The target is a GrpB family protein from Ensifer sesbaniae.

Target sequence: MPAIGWNRINVAHRAGRYDPCWPSLFEERAMAVTTLLFPFVSEIHHIGSTAVPGLAAKPKIDIDVVVSDQRMVPELSARLRSAGYTFHGDPYACNLWTFTADTRPCGTRLYLCETGNAAHAARLLFPDALREHQGLARHYDTLKRRLAREAKGDWDIYTNGKRGFINEVLGTGGNEKGAPLSPAGPSEEL

Starting binder sequence: MSEEEKEIRKEFKEINKQAAEIVEKLESGKLSDEESVKYLIELLKLQIEHEILQDKREEAVAKEKQ

Here is the predicted structure of the unmutated complex.
Amino acid sequence: MPAIGWNRINVAHRAGRYDPCWPSLFEERAMAVTTLLFPFVSEIHHIGSTAVPGLAAKPKIDIDVVVSDQRMVPELSARLRSAGYTFHGDPYACNLWTFTADTRPCGTRLYLCETGNAAHAARLLFPDALREHQGLARHYDTLKRRLAREAKGDWDIYTNGKRGFINEVLGTGGNEKGAPLSPAGPSEEL
Amino acid sequence: MSEEEKEIRKEFKEINKQAAEIVEKLESGKLSDEESVKYLIELLKLQIEHEILQDKREEAVAKEKQ
């Protein structure tokens, strides 16, 4: 285990080994956020890869906050900024107002959205699906680990390798839960 | 916003649209277990594409700050 290392959690936010402290970090940060934004929080959720036990992930706690009224976003944004969050707008074009904080031991990325946001719905389904279907989680985990090992500073190769590998690994369609894809497909050795 | 960022934003919009369509089907309550797994696999593909596109956006934004 240590000899395999690559637990370089701090380096450029590359995916690393699952940290069992992530659920507790989420709970602590979610409590602080719910208090800060009271009474405008309808729901608060742990999302992203860190919400899936055992899954390799970049060490950031991703949090979705559902507010009941989008008109409150400017006020809630002001509270978040006063608490040390940086505002990034809606970088993904899906009405997820994005904030980051340099919390320790790993950062927080927080998203404000309104009830019924479709991107939020997808972000809830993703960790639920991986928790329910271990075969899917293993395929996703395998891909992330390979990409973390193969990145050597050549960004174009890294980006193109991820897309080509994704298509090959997931191209089986109708994949049975629990069934592994080939862990060492030919494209991985290029 | 640069032309590269505008193109990346269009790619996000397409990914978002496809993900929303899948979510609608998964939440319909009308899918068999096999159909649900098929759509979950497609959602996983979209999530990976989204992560790749996030990296591309971060690189484009960093270039503009030079």

The structures and binding effects we discuss are all computational predictions, and none is a laboratory measurement.

## Variant 1: aromatics and a methionine

We begin with R9W, K13W, A19M and V37H. The binder's Arg9 hydrogen-bonds to the backbone of target Asp90 and, like Lys13, rests against target Ala93. Binder Ala19 and Val37 only graze the target's Ala122 and His133, respectively.

Predicted affinity falls sharply, so the starting design remains our reference, the best so far. Trp9 keeps the hydrogen bond and adds target Pro91, Trp13 still meets Ala93, Met19 settles against Ala122, and His37 has no lasting partner. The binder also moves, perhaps to accommodate the bulk, but these contacts do not explain the loss.

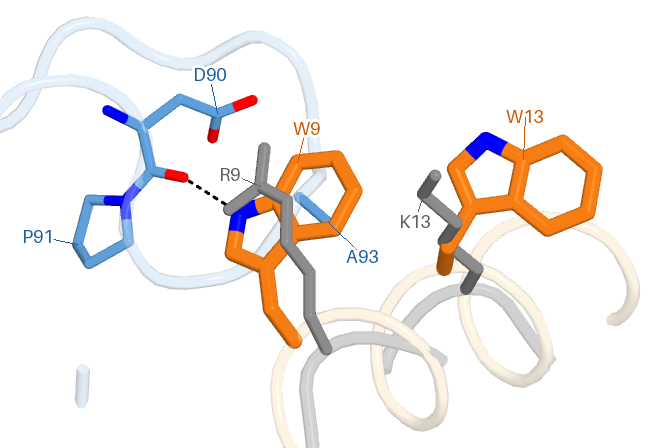
R9W and K13W beside target Asp90, Pro91 and Ala93, with old side chains in gray, new ones in orange and target residues in blue. Throughout, dashed lines are the polar contacts of just the one model drawn; only those that persist from model to model count as bonds in the text.

## Variant 2: positions 12, 20, 26 and 55

Next come F12I, A20N, L26E and D55F. Binder Phe12 lies against target Tyr92, Ala20 brushes Ala118, and Leu26 meets Leu125. Binder Asp55 forms salt bridges with target Lys58 and Lys162 and touches Trp155.

This variant badly underperforms in silico. It cannot be placed reliably, so we have no new contacts to read. Removing an acid from between lysines and putting one beside a leucine are both plausible costs.

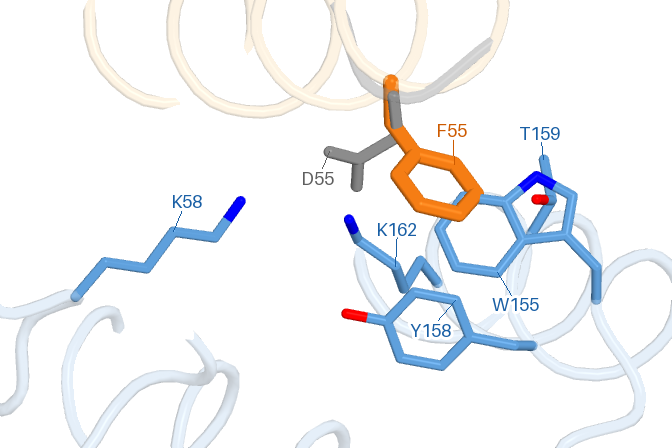
D55F, superimposed on the earlier pose, with target Lys58, Trp155, Tyr158, Thr159 and Lys162.

## Variant 3: isoleucine and tryptophan

Now consider Q47I and R57W. On the binder's second helix, Gln47 contacts target Phe126 and Arg57 contacts target Pro91.

Computed binding goes down steeply. Both replacements keep those partners, but the binder repositions and its Val23 loses target Ala121. A branched isoleucine or a rigid tryptophan may fit less easily than the flexible originals, though we cannot separate their effects.

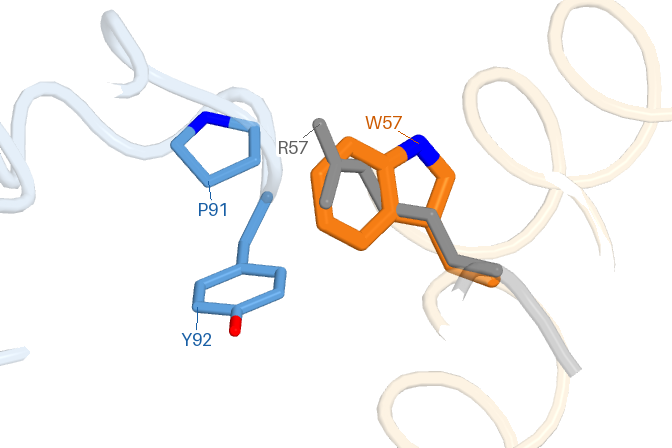
R57W with target Pro91 and Tyr92.

## Variant 4: asparagine at 9

R9N is a single mutation in the first helix, replacing the arginine that reaches the target's Asp90 backbone and Ala93.

By the score it is far inferior, and its binding arrangement is uncertain. Asparagine is probably too short to reach this target loop as arginine does, and it is also less favorable in a helix.

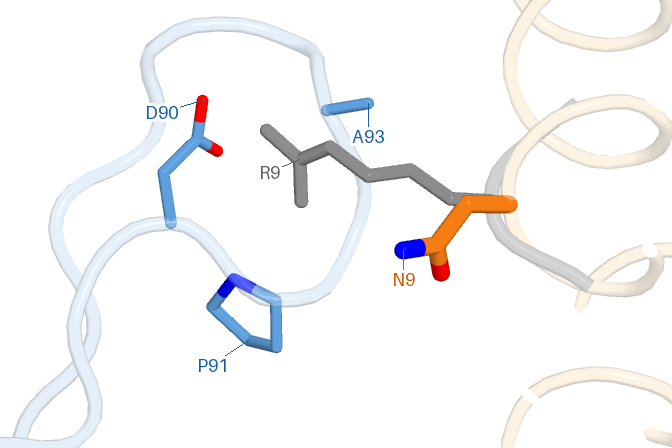
R9N, superimposed on the earlier pose, with target Asp90, Pro91 and Ala93.

## Variant 5: positions 9 and 51

R9F replaces that same arginine, this time alongside E51Q. The binder's Glu51 hydrogen-bonds to target Tyr140 and forms a salt bridge with Lys144.

The pair is expected to hurt considerably. Phe9 retains Ala93 but has no side-chain donor for the Asp90 backbone. Neutral Gln51 only skims target Ser49, Tyr140 and Lys144. Losing polar links on both helices likely outweighs a new contact between binder Lys45 and target Leu147.

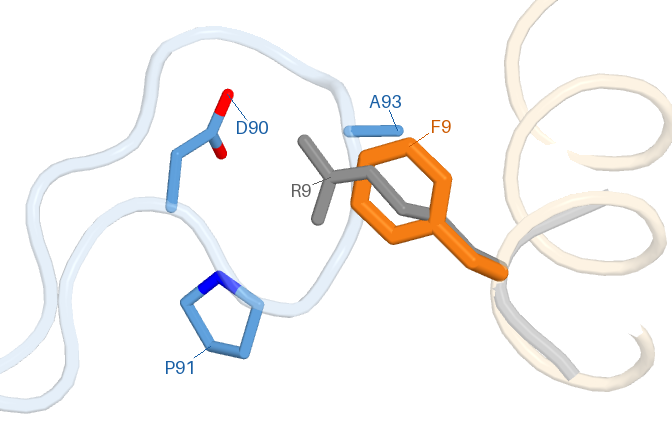
R9F with target Asp90, Pro91 and Ala93, the old binder overlaid on the new pose.

## Variant 6: phenylalanine at 44

With L44F, we change a binder leucine nestled among the target's Phe126, Tyr140 and Leu170.

Predicted affinity falls a long way, and no dependable placement emerges. Both side chains are hydrophobic, so shape is the likely problem: a broad, rigid ring may crowd a space that accepts leucine.

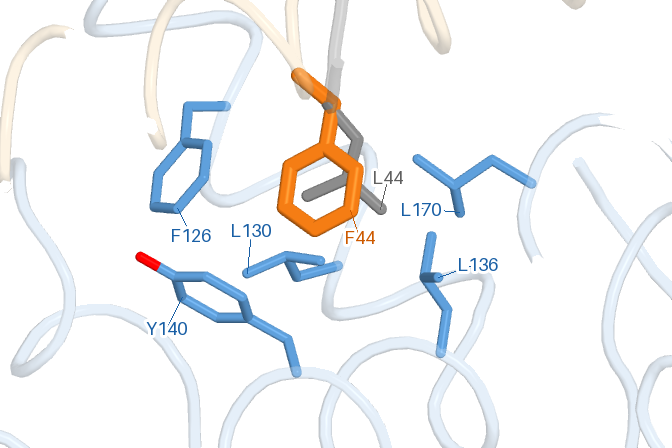
L44F among target Phe126, Leu130, Leu136, Tyr140 and Leu170.

## Variant 7: positions 13, 40, 52 and 59

Here we have K13P, L40Q, I52L and E59R. Binder Lys13 touches target Ala93, Leu40 covers Ala129, Ile52 leans on Lys162 and Arg163, and Glu59 meets Trp155.

In silico, the variant underperforms by a wide margin, with no trustworthy complex to inspect. Proline is a natural suspect because it disrupts a helix's backbone hydrogen bonding. The polar glutamine at a hydrophobic contact could also contribute.

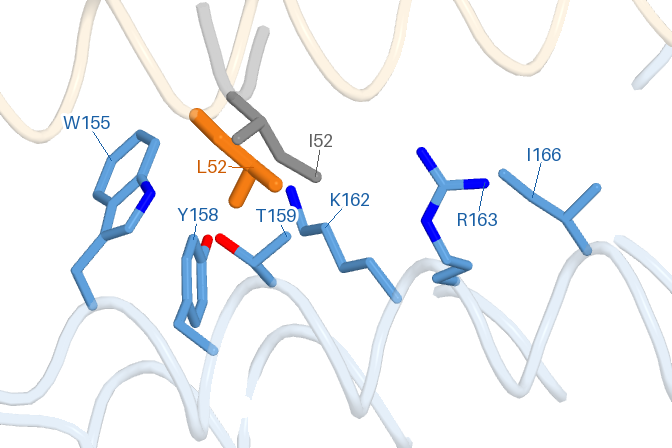
I52L with target Trp155, Tyr158, Thr159, Lys162, Arg163 and Ile166.

## Variant 8: positions 13, 47, 58 and 59

Take K13S, Q47R, E58M and E59F together. Binder Lys13, Gln47 and Glu59 contact target Ala93, Phe126 and Trp155, respectively, while Glu58 just reaches target Arg109.

Computed binding goes down heavily. In an altered pose, Ser13 scarcely reaches Ala93, Met58 has no stable partner, and Phe59 stays on Trp155. Arg47 keeps Phe126 but brings a positive charge close to target Arg123. That repulsion may matter, as may removing acids near a basic part of the target.

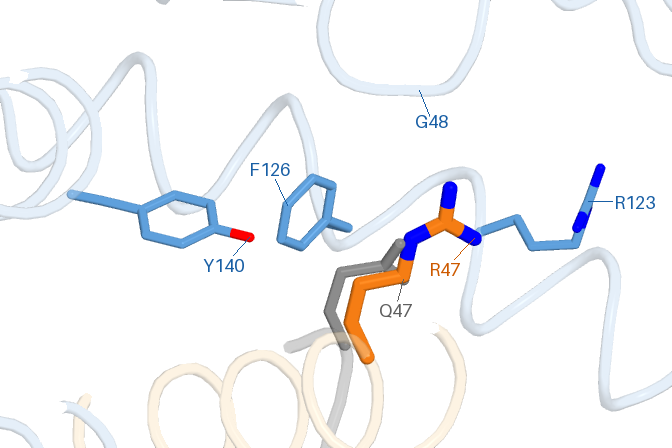
Q47R with target Gly48, Arg123, Phe126 and Tyr140.

## Variant 9: leucine and valine

F12L and I41V both shrink hydrophobic side chains. Binder Phe12 sits against target Tyr92, whereas Ile41 makes only glancing contact with target Leu170.

The result is far inferior by the score, and the binder's position is unresolved. Losing the aromatic partner for Tyr92 seems the likelier cause, although Phe12 is never changed alone.

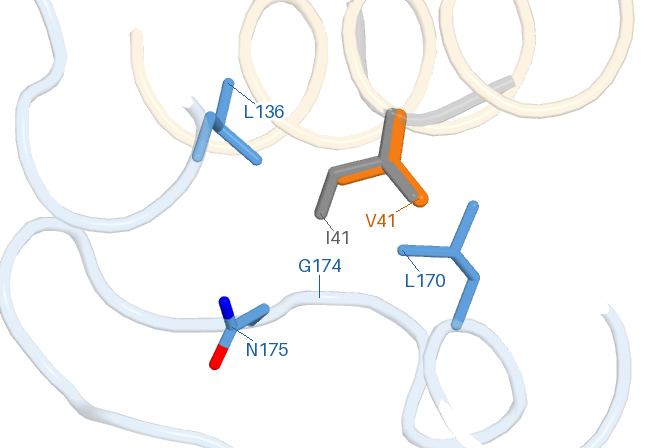
I41V, superimposed on the earlier pose, with target Leu136, Leu170, Gly174 and Asn175.

## Variant 10: positions 50 and 52

We turn to H50W and I52M. The binder's His50 also contacts target Tyr92, and Ile52 lies along target Lys162 and Arg163.

Predicted affinity rises, and this becomes the reference, carrying both mutations forward. Trp50 stays against Tyr92, while Met52 has no persistent contact. Binder Asn16 gains target Cys94, and binder Gln54 now hydrogen-bonds to target Tyr92 and Arg109. The larger ring may support Tyr92 better, but releasing the contacts at 52 could also let the helix settle.

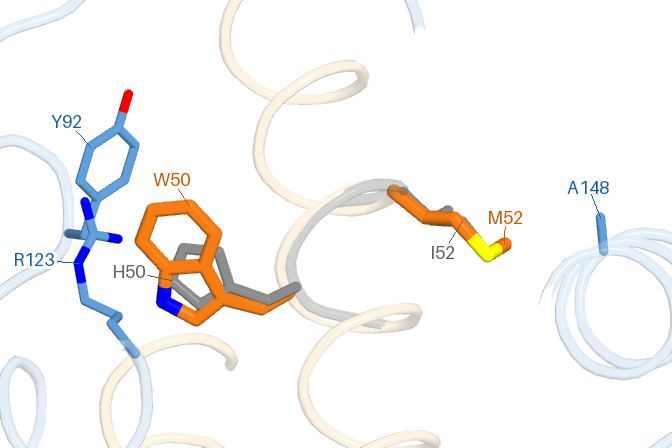
I52M and H50W with target Tyr92, Arg123 and Ala148, the old binder overlaid on the new pose.

## Variant 11: phenylalanine and leucine

M52F and E58L change the binder's unengaged Met52 and its Glu58, which lightly touches target Tyr92 and Arg109.

These mutations are expected to hurt, so the reference stands. Phe52 reaches target Ala151, Tyr158 and Ile166, and the binder moves, gaining contacts with target Leu125 and Tyr140. But Leu58 finds no regular partner, and binder Gln54 loses its bond to Arg109. The extra packing may come at the expense of this polar region.

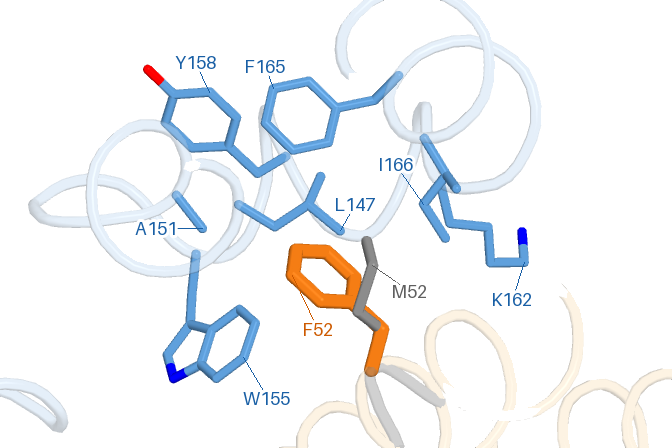
M52F with target Leu147, Ala151, Trp155, Tyr158, Lys162, Phe165 and Ile166, the old binder overlaid on the new pose.

## Variant 12: position 16 and the tail

Now we look at N16H and Q66K. Binder Asn16 hydrogen-bonds to the backbone of target Tyr92 and Ala93 and touches Cys94. The terminal Gln66 has no consistent contact.

This variant underperforms the reference in silico. His16 touches target Cys94 and Ala119 but loses the backbone bonds, and Lys66 remains free. The binder reseats, making new contacts that include a salt bridge from its Lys45 to target Asp156. These apparently cannot replace the small amide's fit to the loop.

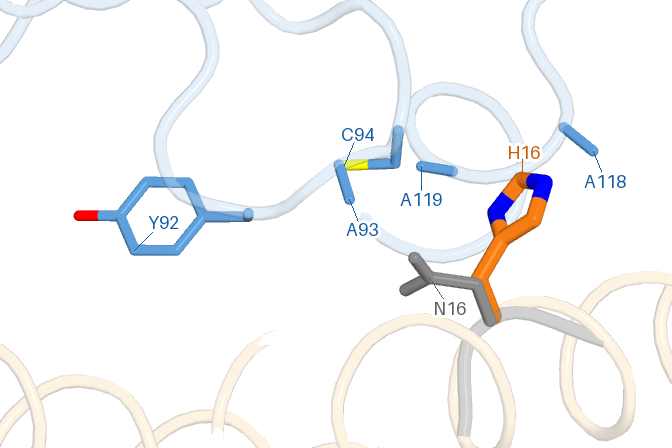
N16H with target Tyr92, Ala93, Cys94, Ala118 and Ala119.

## Variant 13: methionine at 47

Q47M alone replaces the binder glutamine lying against target Phe126.

Computed binding goes up, and Met47 joins the reference. It keeps Phe126 and adds target Ala122. Methionine offers similar length and flexibility without the polar amide, which probably suits this nonpolar patch. It also lacks the branching of isoleucine and the charge of arginine, both seen here earlier.

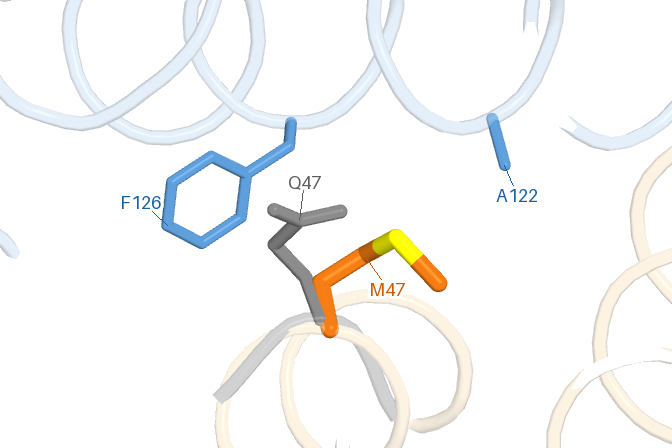
Q47M with target Ala122 and Phe126, the old binder overlaid on the new pose.

## Variant 14: methionines and glutamates

The mutations are E27M, E49M, Q54E and D55E. Binder Glu27 grazes target Ala121, and Glu49 has no lasting contact. In the current reference, binder Gln54 hydrogen-bonds to target Tyr92 and Tyr111, while Asp55 pairs with target Lys58.

By the score, the variant is inferior. The binder's placement changes and neither methionine engages. Glu55 preserves the salt bridge, and Glu54 keeps Tyr92 but loses Tyr111. That lost bond may contribute, since glutamate cannot donate a hydrogen bond as glutamine can.

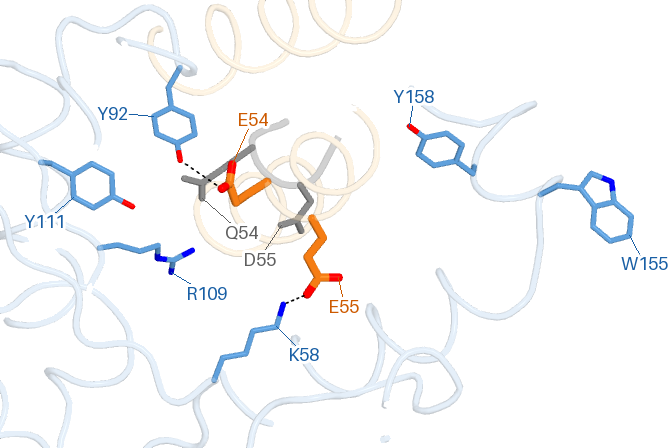
Q54E and D55E with target Lys58, Tyr92, Arg109, Tyr111, Trp155 and Tyr158.

## Variant 15: along the second helix

Here are V37H, I41H, L44I and V61A. Binder Val37 touches target Leu181, and Leu44 now sits among target Phe126, Leu130 and Leu136. Neither Ile41 nor Val61 holds a contact.

The combination is expected to help, and all four mutations enter the reference. Ile44 keeps Phe126 and Leu136 while trading Leu130 for Ala129. His41 brushes target Leu136, Leu170 and Gly171; His37 and Ala61 remain unengaged. As the binder adjusts, its Ile48 gains Phe126 and its Glu51 hydrogen-bonds to target Ser49. Better seating is a plausible explanation, but no single mutation can take the credit.

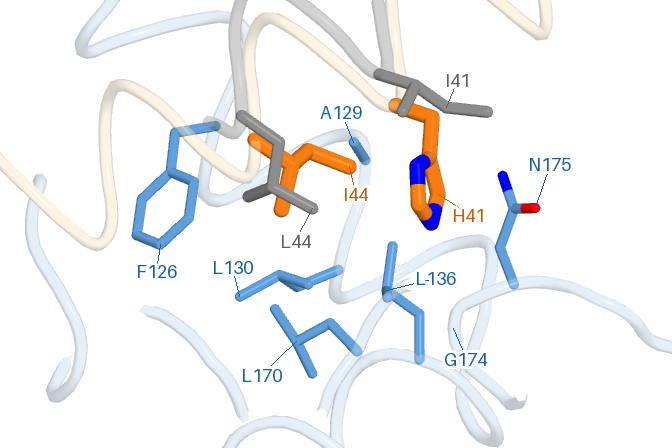
L44I and I41H with target Phe126, Ala129, Leu130, Leu136, Leu170, Gly174 and Asn175.

## Variant 16: positions 18, 49, 54 and 56

Consider Q18N, E49K, Q54S and K56R. Binder Gln18 has no regular partner, Glu49 skims target Ile166, Gln54 bonds to target Tyr92 and Tyr111, and Lys56 rests on target Trp155.

Predicted affinity falls substantially, and the reference is unchanged. Ser54 loses both hydrogen bonds, Arg56 hardly meets Trp155, and Asn18 and Lys49 are unengaged. The binder slides, gaining some hydrophobic contacts, but its Asn16 loses the bond to target Ala93 and its Leu43 leaves target Ala122 and Leu125. Serine's short reach is one likely contributor.

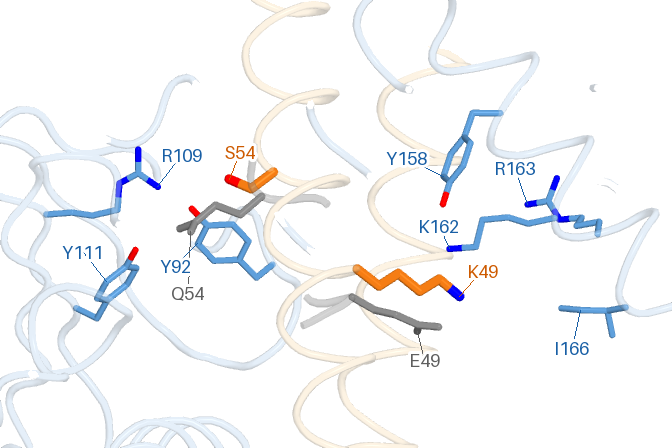
Q54S and E49K with target Tyr92, Arg109, Tyr111, Tyr158, Lys162, Arg163 and Ile166.

## What the predictions favor

The best design overall is variant 15, far superior to the start by the score and with a confidently predicted interface. It carries V37H, I41H, L44I, Q47M, H50W, I52M and V61A.

Final binder sequence: MSEEEKEIRKEFKEINKQAAEIVEKLESGKLSDEESHKYLHELIKLMIEWEMLQDKREEAAAKEKQ

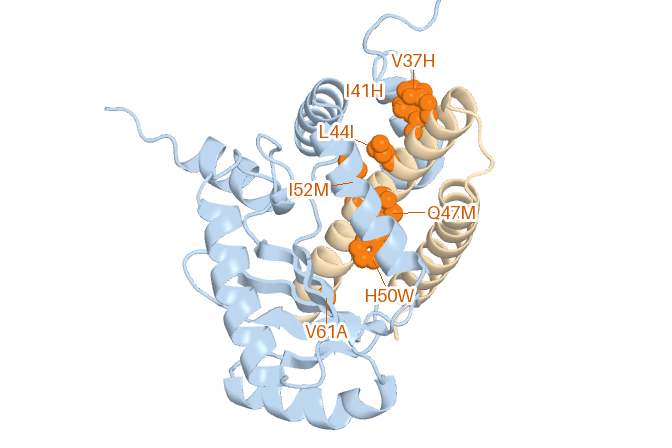
The final complex, with the target in pale blue, the binder in pale orange and side chains that differ from the start as orange spheres.

Around the target's Tyr92 loop, the predictions favor aromatics at binder positions 12 and 50, supported by well-placed hydrogen bonds: Arg9 and Asn16 to the loop's backbone, and Gln54 to target Tyr92 and Tyr111.

Along the target surface containing Ala122, Phe126 and Ala129, they favor nonaromatic hydrophobic side chains: binder Val23, Leu40, Leu43, Ile44, Met47 and Ile48. Farther along, acids complement the target's positive charges, with binder Glu51 meeting Lys144, Asp55 meeting Lys58, Glu58 meeting Lys60 and Arg109, and Glu59 meeting Arg14.

Single mutations speak most clearly: methionine is favored at 47, while asparagine at 9 and phenylalanine at 44 are best avoided. The combined mutations suggest, less firmly, avoiding proline within a helix, positive charge near target Arg123, and trading the binder's hydrogen bonds or acids for extra hydrophobic bulk.